Q: The target is a cupin domain-containing protein from Clostridia.

Target sequence: MSIHDLGSFPVDWKEARKTGEFTKVTDETSLKVVSGDKTPVLLSFRASSDCVHMGDMVIPAGGVGPRQTEYDTHKGDAVFYVSKGTVTFLLPKTHDVYEVHEKEYVFIPENTQYKCINYASAVAKVIFIIAPEL

Starting antibody Fv, numbered sequentially along each chain: VH: EVQLVQSGGGLVKPGGSLRLSCAASGIIFGIAIMSWVRQAPGKGLEWVSVIYYGDGIYYADSVKGRFTISRDNSKNTLYLQMNSLRAEDTAVYYCARLFINYDYYIYFDYWGQGTLVTVSS VL: DIQMTQSPSSLSASVGDRVTITCRASQSIDSNLNWYQQKPGKAPKLLIYAASTLQSGVPSRFSGSGSETEFTLTISSLHPDDFATYYCQQGYTFTGWTFGQGTKVEIK

All structures and outcomes here are computed predictions, not laboratory measurements.

What does the light-chain substitution L:T95Y do?

A: L:Thr95, in CDR-L3, has no stable contact with the target. The substitution is predicted to improve binding, and this variant becomes the parent. Tyrosine hydrogen-bonds to the backbone of target Asp37 and rests against Pro40, so its longer reach probably explains the gain.

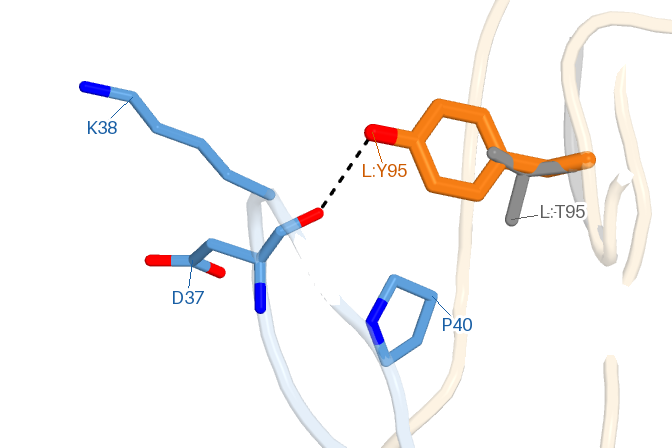
L:T95Y, with the old side chain gray, the new one orange and target Asp37, Lys38 and Pro40 blue. The close-ups each come from a single predicted structure, whose polar contacts are dashed; some don't hold up in repeat predictions, and the text doesn't count them.

Q: What about H:D55F + L:Y95W?

A: H:Asp55 hydrogen-bonds to target Ser35, while L:Tyr95 touches Asp37 and Pro40. The modelled interaction gets much weaker, so the parent stays. No reliable bound structure emerges to show which substitution is responsible.

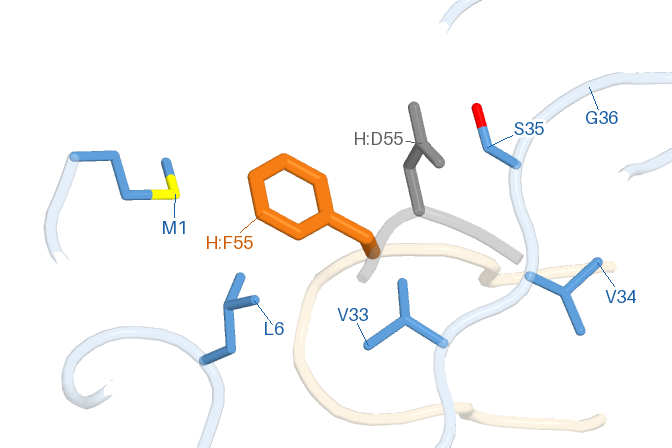
H:D55F near target Val34, Ser35 and Gly36.

Q: And L:F94Y + L:Y95F?

A: L:Phe94 lies against target Pro40, Leu42 and Val58, and L:Tyr95 bonds to the Asp37 backbone. The swap is predicted to improve binding greatly and becomes the parent. L:Tyr94 covers target Val34, Pro40 and Leu42, L:Phe95 meets Asp37 and Pro40, and H:Asp109 no longer sits near the like-charged target Glu28. Better fit and less repulsion may outweigh the lost hydrogen bond, though neither substitution can be credited alone.

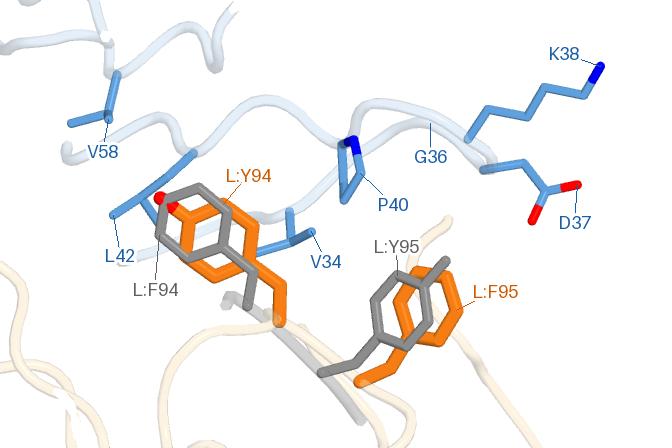
L:F94Y + L:Y95F with target Val34, Asp37, Pro40 and Leu42.

Q: How does H:I100Q fare?

A: H:Ile100, in CDR-H3, touches target Lys32 and Leu42, and its backbone hydrogen-bonds to Lys32. By the model, this variant is far less likely to bind. Its placement is uncertain, but a polar amide plausibly suits this nonpolar contact poorly.

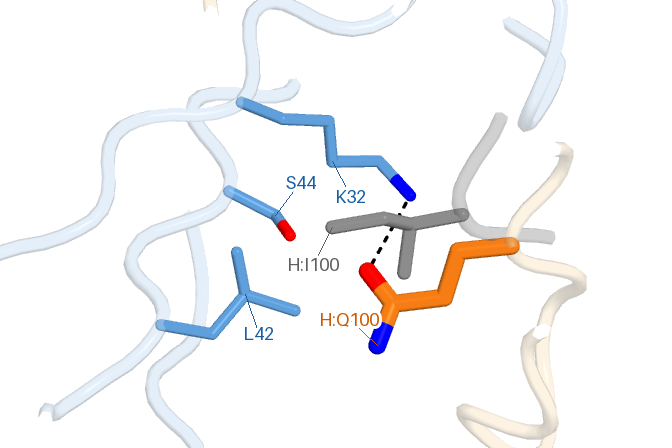
H:I100Q beside target Lys32, Leu42 and Ser44.

Q: What happens with H:I31N + H:Y58Q?

A: H:Ile31 lies along target Thr29, Ser30 and Leu31; H:Tyr58 touches Val34 and bonds to the Gly36 backbone. The pair is predicted to impair binding severely. Asparagine bonds to the backbone of target Thr29, but glutamine finds no lasting partner. One new hydrogen bond seemingly cannot replace the packing lost at both sites.

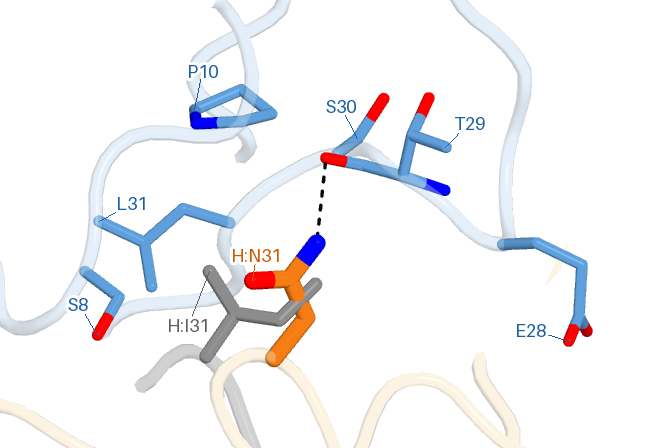
H:I31N near target Thr29, Ser30 and Leu31.

Q: And H:I31W + H:R97S + H:Y102M?

A: H:Ile31 covers that same stretch, H:Arg97 forms a salt bridge with target Glu28, and H:Tyr102 holds Asp27 through packing and a backbone hydrogen bond. The modelled interaction becomes far weaker, with no dependable arrangement. Tryptophan's bulk or the missing salt bridge could contribute, but the effects cannot be separated.

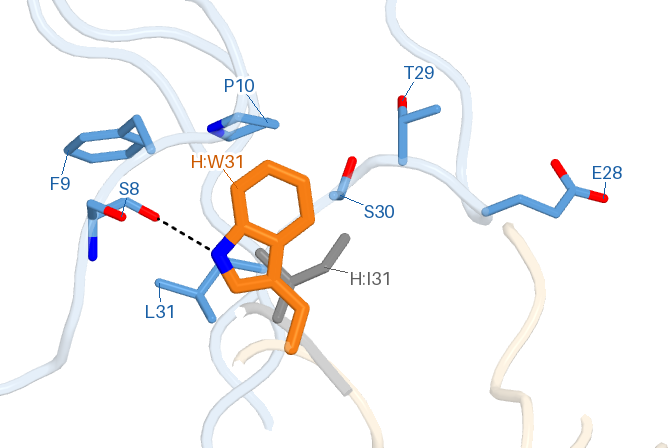
H:I31W with target Phe9, Thr29 and Leu31.

Q: What does L:Y94M do?

A: L:Tyr94 sits on target Val34, Pro40 and Leu42. Methionine is predicted to impair binding. It reaches the same residues, so its own contacts do not explain the drop, although H:Tyr58 does lose its packing against Val34.

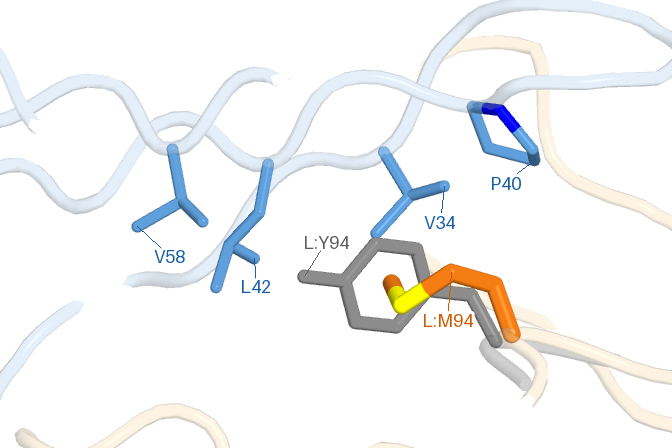
L:Y94M beside target Val34, Pro40 and Leu42.

Q: How about H:I31R + H:F99K?

A: H:Ile31 spans target Thr29 to Leu31, and H:Phe99 rests on the helical Asp27 and Glu28. This variant is much less likely to bind, by the model. Yet arginine bonds to the backbones of target Ser8, Phe9 and Thr29, and lysine forms salt bridges with Asp27 and Glu28. Stripping water from these charges may cost more than the bonds repay, and some CDR-L3 packing also disappears.

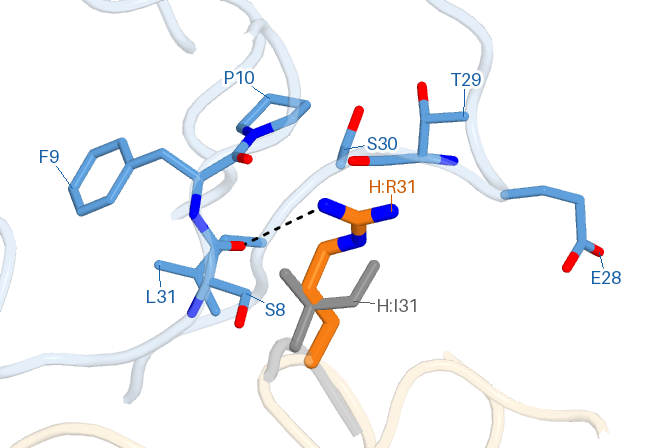
H:I31R near target Ser8, Phe9 and Thr29.

Q: What of H:I28T + L:Y94F + L:F95Y?

A: H:Ile28 touches target Pro10, while the light-chain pair covers Val34, Asp37, Pro40 and Leu42. The modelled interaction weakens sharply. Threonine makes no stable contact, L:Phe94 misses Val34, and L:Tyr95 regains its Asp37 bond. Undoing the earlier swap probably hurts, and shortening H:Ile28 may add to that.

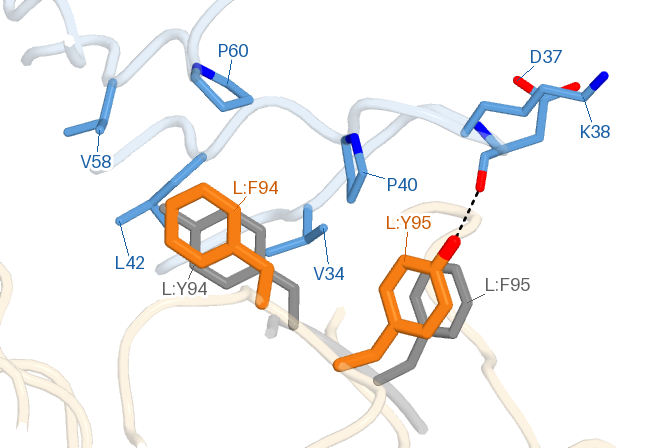
L:Y94F + L:F95Y with target Val34, Asp37 and Pro40.

Q: And H:Y52F + H:D55L?

A: H:Tyr52 leans on target Val34; H:Asp55 has no consistent partner in this parent. Together the substitutions are predicted to impair binding greatly. Phenylalanine keeps Val34, leucine engages nothing, and contacts shift around target Phe9 and Pro10, none of which clearly explains the loss.

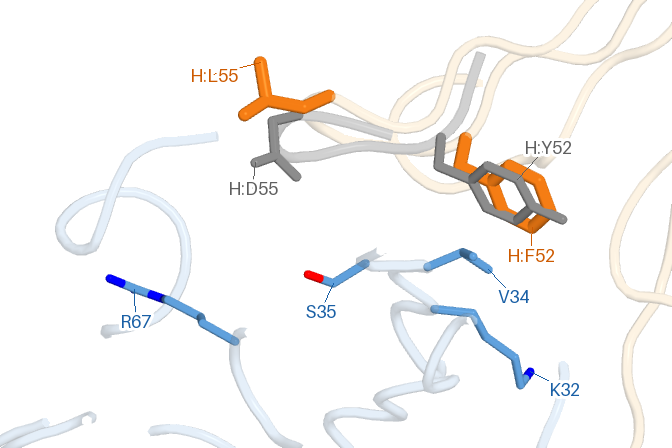
H:Y52F + H:D55L near target Lys32, Val34 and Ser35.

Q: What comes of H:I31K + H:Y58H + H:Y104H?

A: H:Ile31 meets target Thr29 to Leu31, and H:Tyr58 meets Val34 and Gly36. H:Tyr104 contacts target Leu42, Val58 and Lys125 and hydrogen-bonds to Asp56. The model finds binding far less likely and settles on no clear complex. Disturbing three packing sites together may be too much.

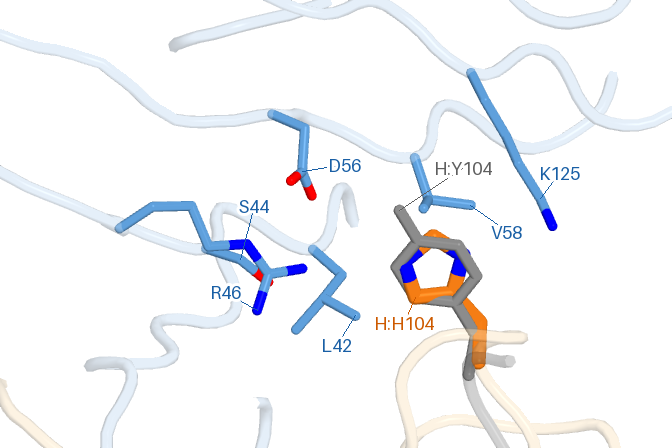
H:Y104H with target Asp56, Val58 and Lys125.

Q: How about H:I33V + H:Y102R + L:Y94L?

A: H:Ile33 touches target Lys32, H:Tyr102 holds Asp27, and L:Tyr94 covers Val34, Pro40 and Leu42. The modelled interaction gets stronger, making this variant the parent. All those contacts persist, arginine adds a salt bridge to Asp27, and H:Tyr53 gains a backbone-to-backbone bond with Lys32. The charge pairing is a plausible contributor, though it is not tested alone.

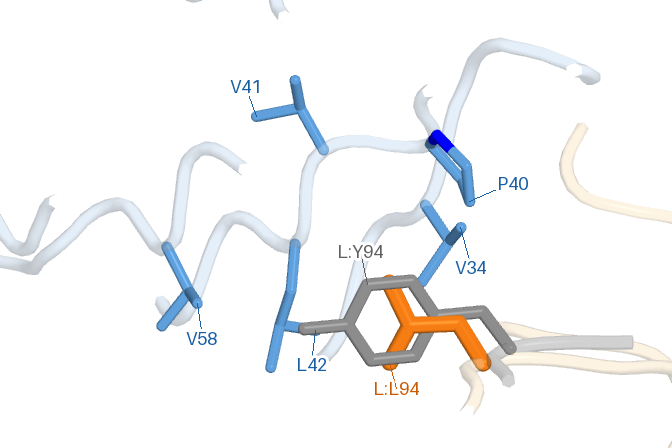
L:Y94L beside target Val34, Pro40 and Leu42.

Q: And H:I57T + H:Y104D + H:Y107W?

A: H:Ile57 and H:Tyr107 make no lasting contact, whereas H:Tyr104 engages target Asp56, Val58 and Lys125. Predicted binding is essentially unchanged, and the parent stays. Threonine and tryptophan remain unengaged. Aspartate forms a salt bridge with Lys125 but sits near Asp56, so attraction and repulsion may cancel.

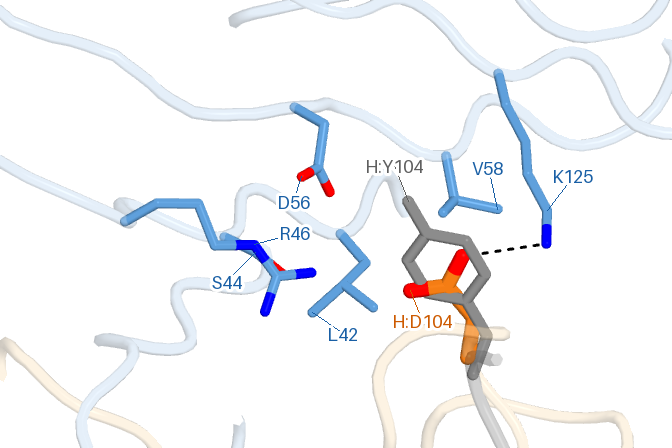
H:Y104D near target Asp56, Val58 and Lys125.

Q: What does H:Y58E + H:N101F + L:L94R do?

A: H:Tyr58 contacts target Val34 and Gly36, H:Asn101 grazes Asp27, and L:Leu94 covers Val34, Pro40 and Leu42. Binding becomes much less likely, by the model. There is no trustworthy structure, but placing charges against this hydrophobic patch is a likely problem.

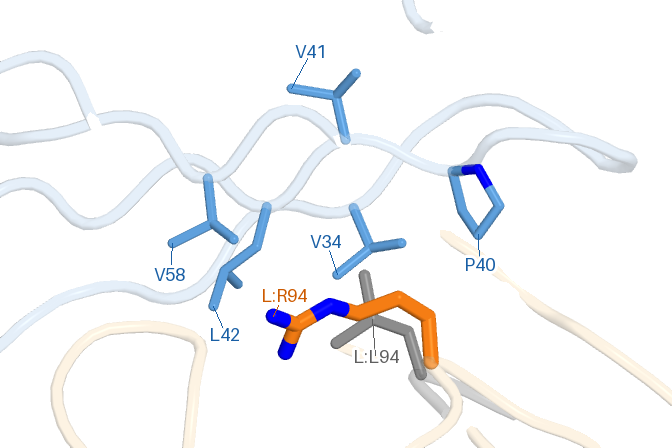
L:L94R, overlaid on the parent's pose, with target Val34, Pro40 and Leu42.

Q: What about H:G56Q?

A: H:Gly56, in CDR-H2, only brushes target Val34. The substitution is predicted to impair binding. Glutamine merely skims Val34 and Gly36, while H:Val33 loses its contact with target Lys32 and H:Tyr53 its backbone bond there. Glycine may allow a loop shape that side chains disturb.

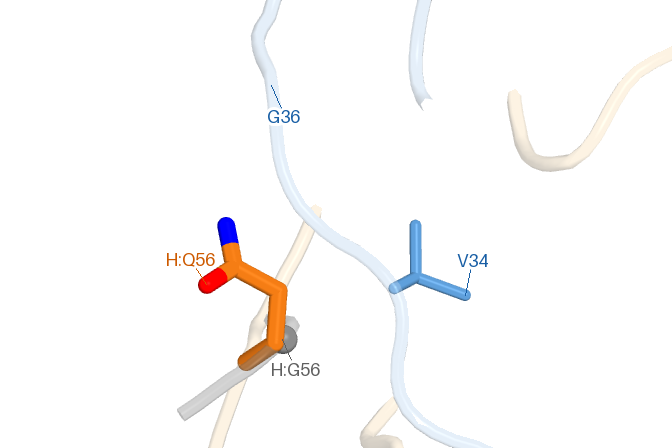
H:G56Q beside target Val34 and Gly36.

Q: And H:G56L + L:F95S?

A: H:Gly56 lies at the edge of target Val34, and L:Phe95 rests on Asp37 and Pro40. The modelled interaction gets far weaker. Leucine reaches Val34, but serine makes no stable contact and the same Lys32 contacts vanish, although H:Ile100 gains a backbone bond there. Both the lost ring and an altered CDR-H2 may contribute.

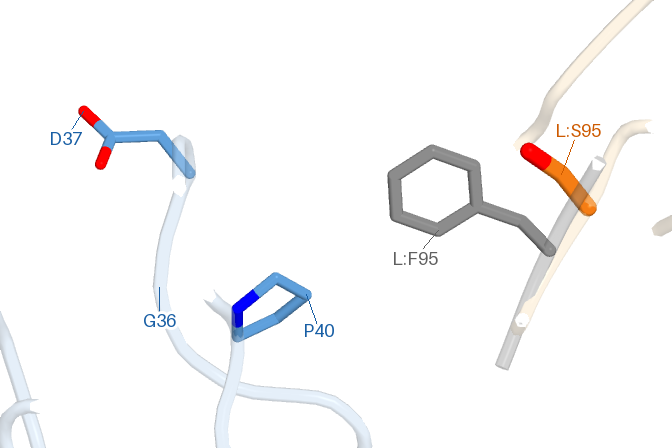
L:F95S near target Gly36, Asp37 and Pro40.

Q: Which design comes out best?

A: The one carrying H:I33V + H:Y102R + L:F94L + L:T95F relative to the start. It is predicted to bind far better than the starting antibody, with a confidently modelled interface.

Its sequence: VH: EVQLVQSGGGLVKPGGSLRLSCAASGIIFGIAVMSWVRQAPGKGLEWVSVIYYGDGIYYADSVKGRFTISRDNSKNTLYLQMNSLRAEDTAVYYCARLFINRDYYIYFDYWGQGTLVTVSS VL: DIQMTQSPSSLSASVGDRVTITCRASQSIDSNLNWYQQKPGKAPKLLIYAASTLQSGVPSRFSGSGSETEFTLTISSLHPDDFATYYCQQGYTLFGWTFGQGTKVEIK

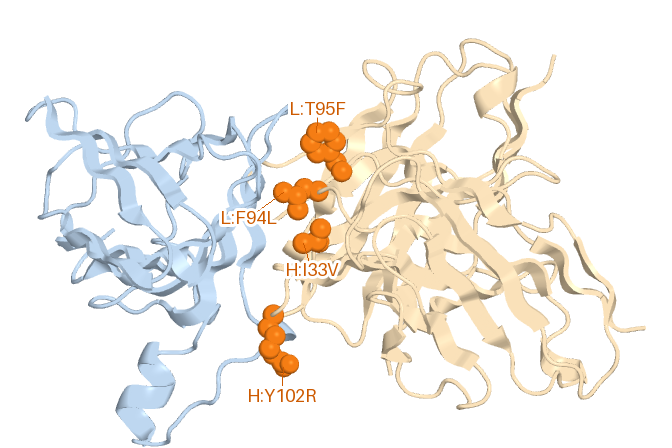
The final complex, with the target pale blue, the binder pale orange and side chains that differ from the start as orange spheres.

Q: What does this target want from a binder?

A: The predictions favor hydrophobic cover over target Val34, Pro40 and Leu42: leucine or tyrosine at L:94, an aromatic ring at L:95, and isoleucine at H:100. They also favor keeping H:Ile31 against target Thr29 and Leu31, the CDR-H2 tyrosines along target Leu31 to Gly36, and glycine at H:56.

At the target's acidic Asp27 and Glu28, the favored design combines H:Arg97 and H:Arg102 with the ring of H:Phe99. H:104, facing target Asp56 and Lys125, appears to accept tyrosine or aspartate.

The predictions argue against polar or charged replacements at the other packing sites, and against hydrophobic replacements for H:Asp55, though much of that evidence comes from combined substitutions. Extra hydrogen bonds and salt bridges do not ensure stronger predicted binding; they look most useful when the existing packing survives.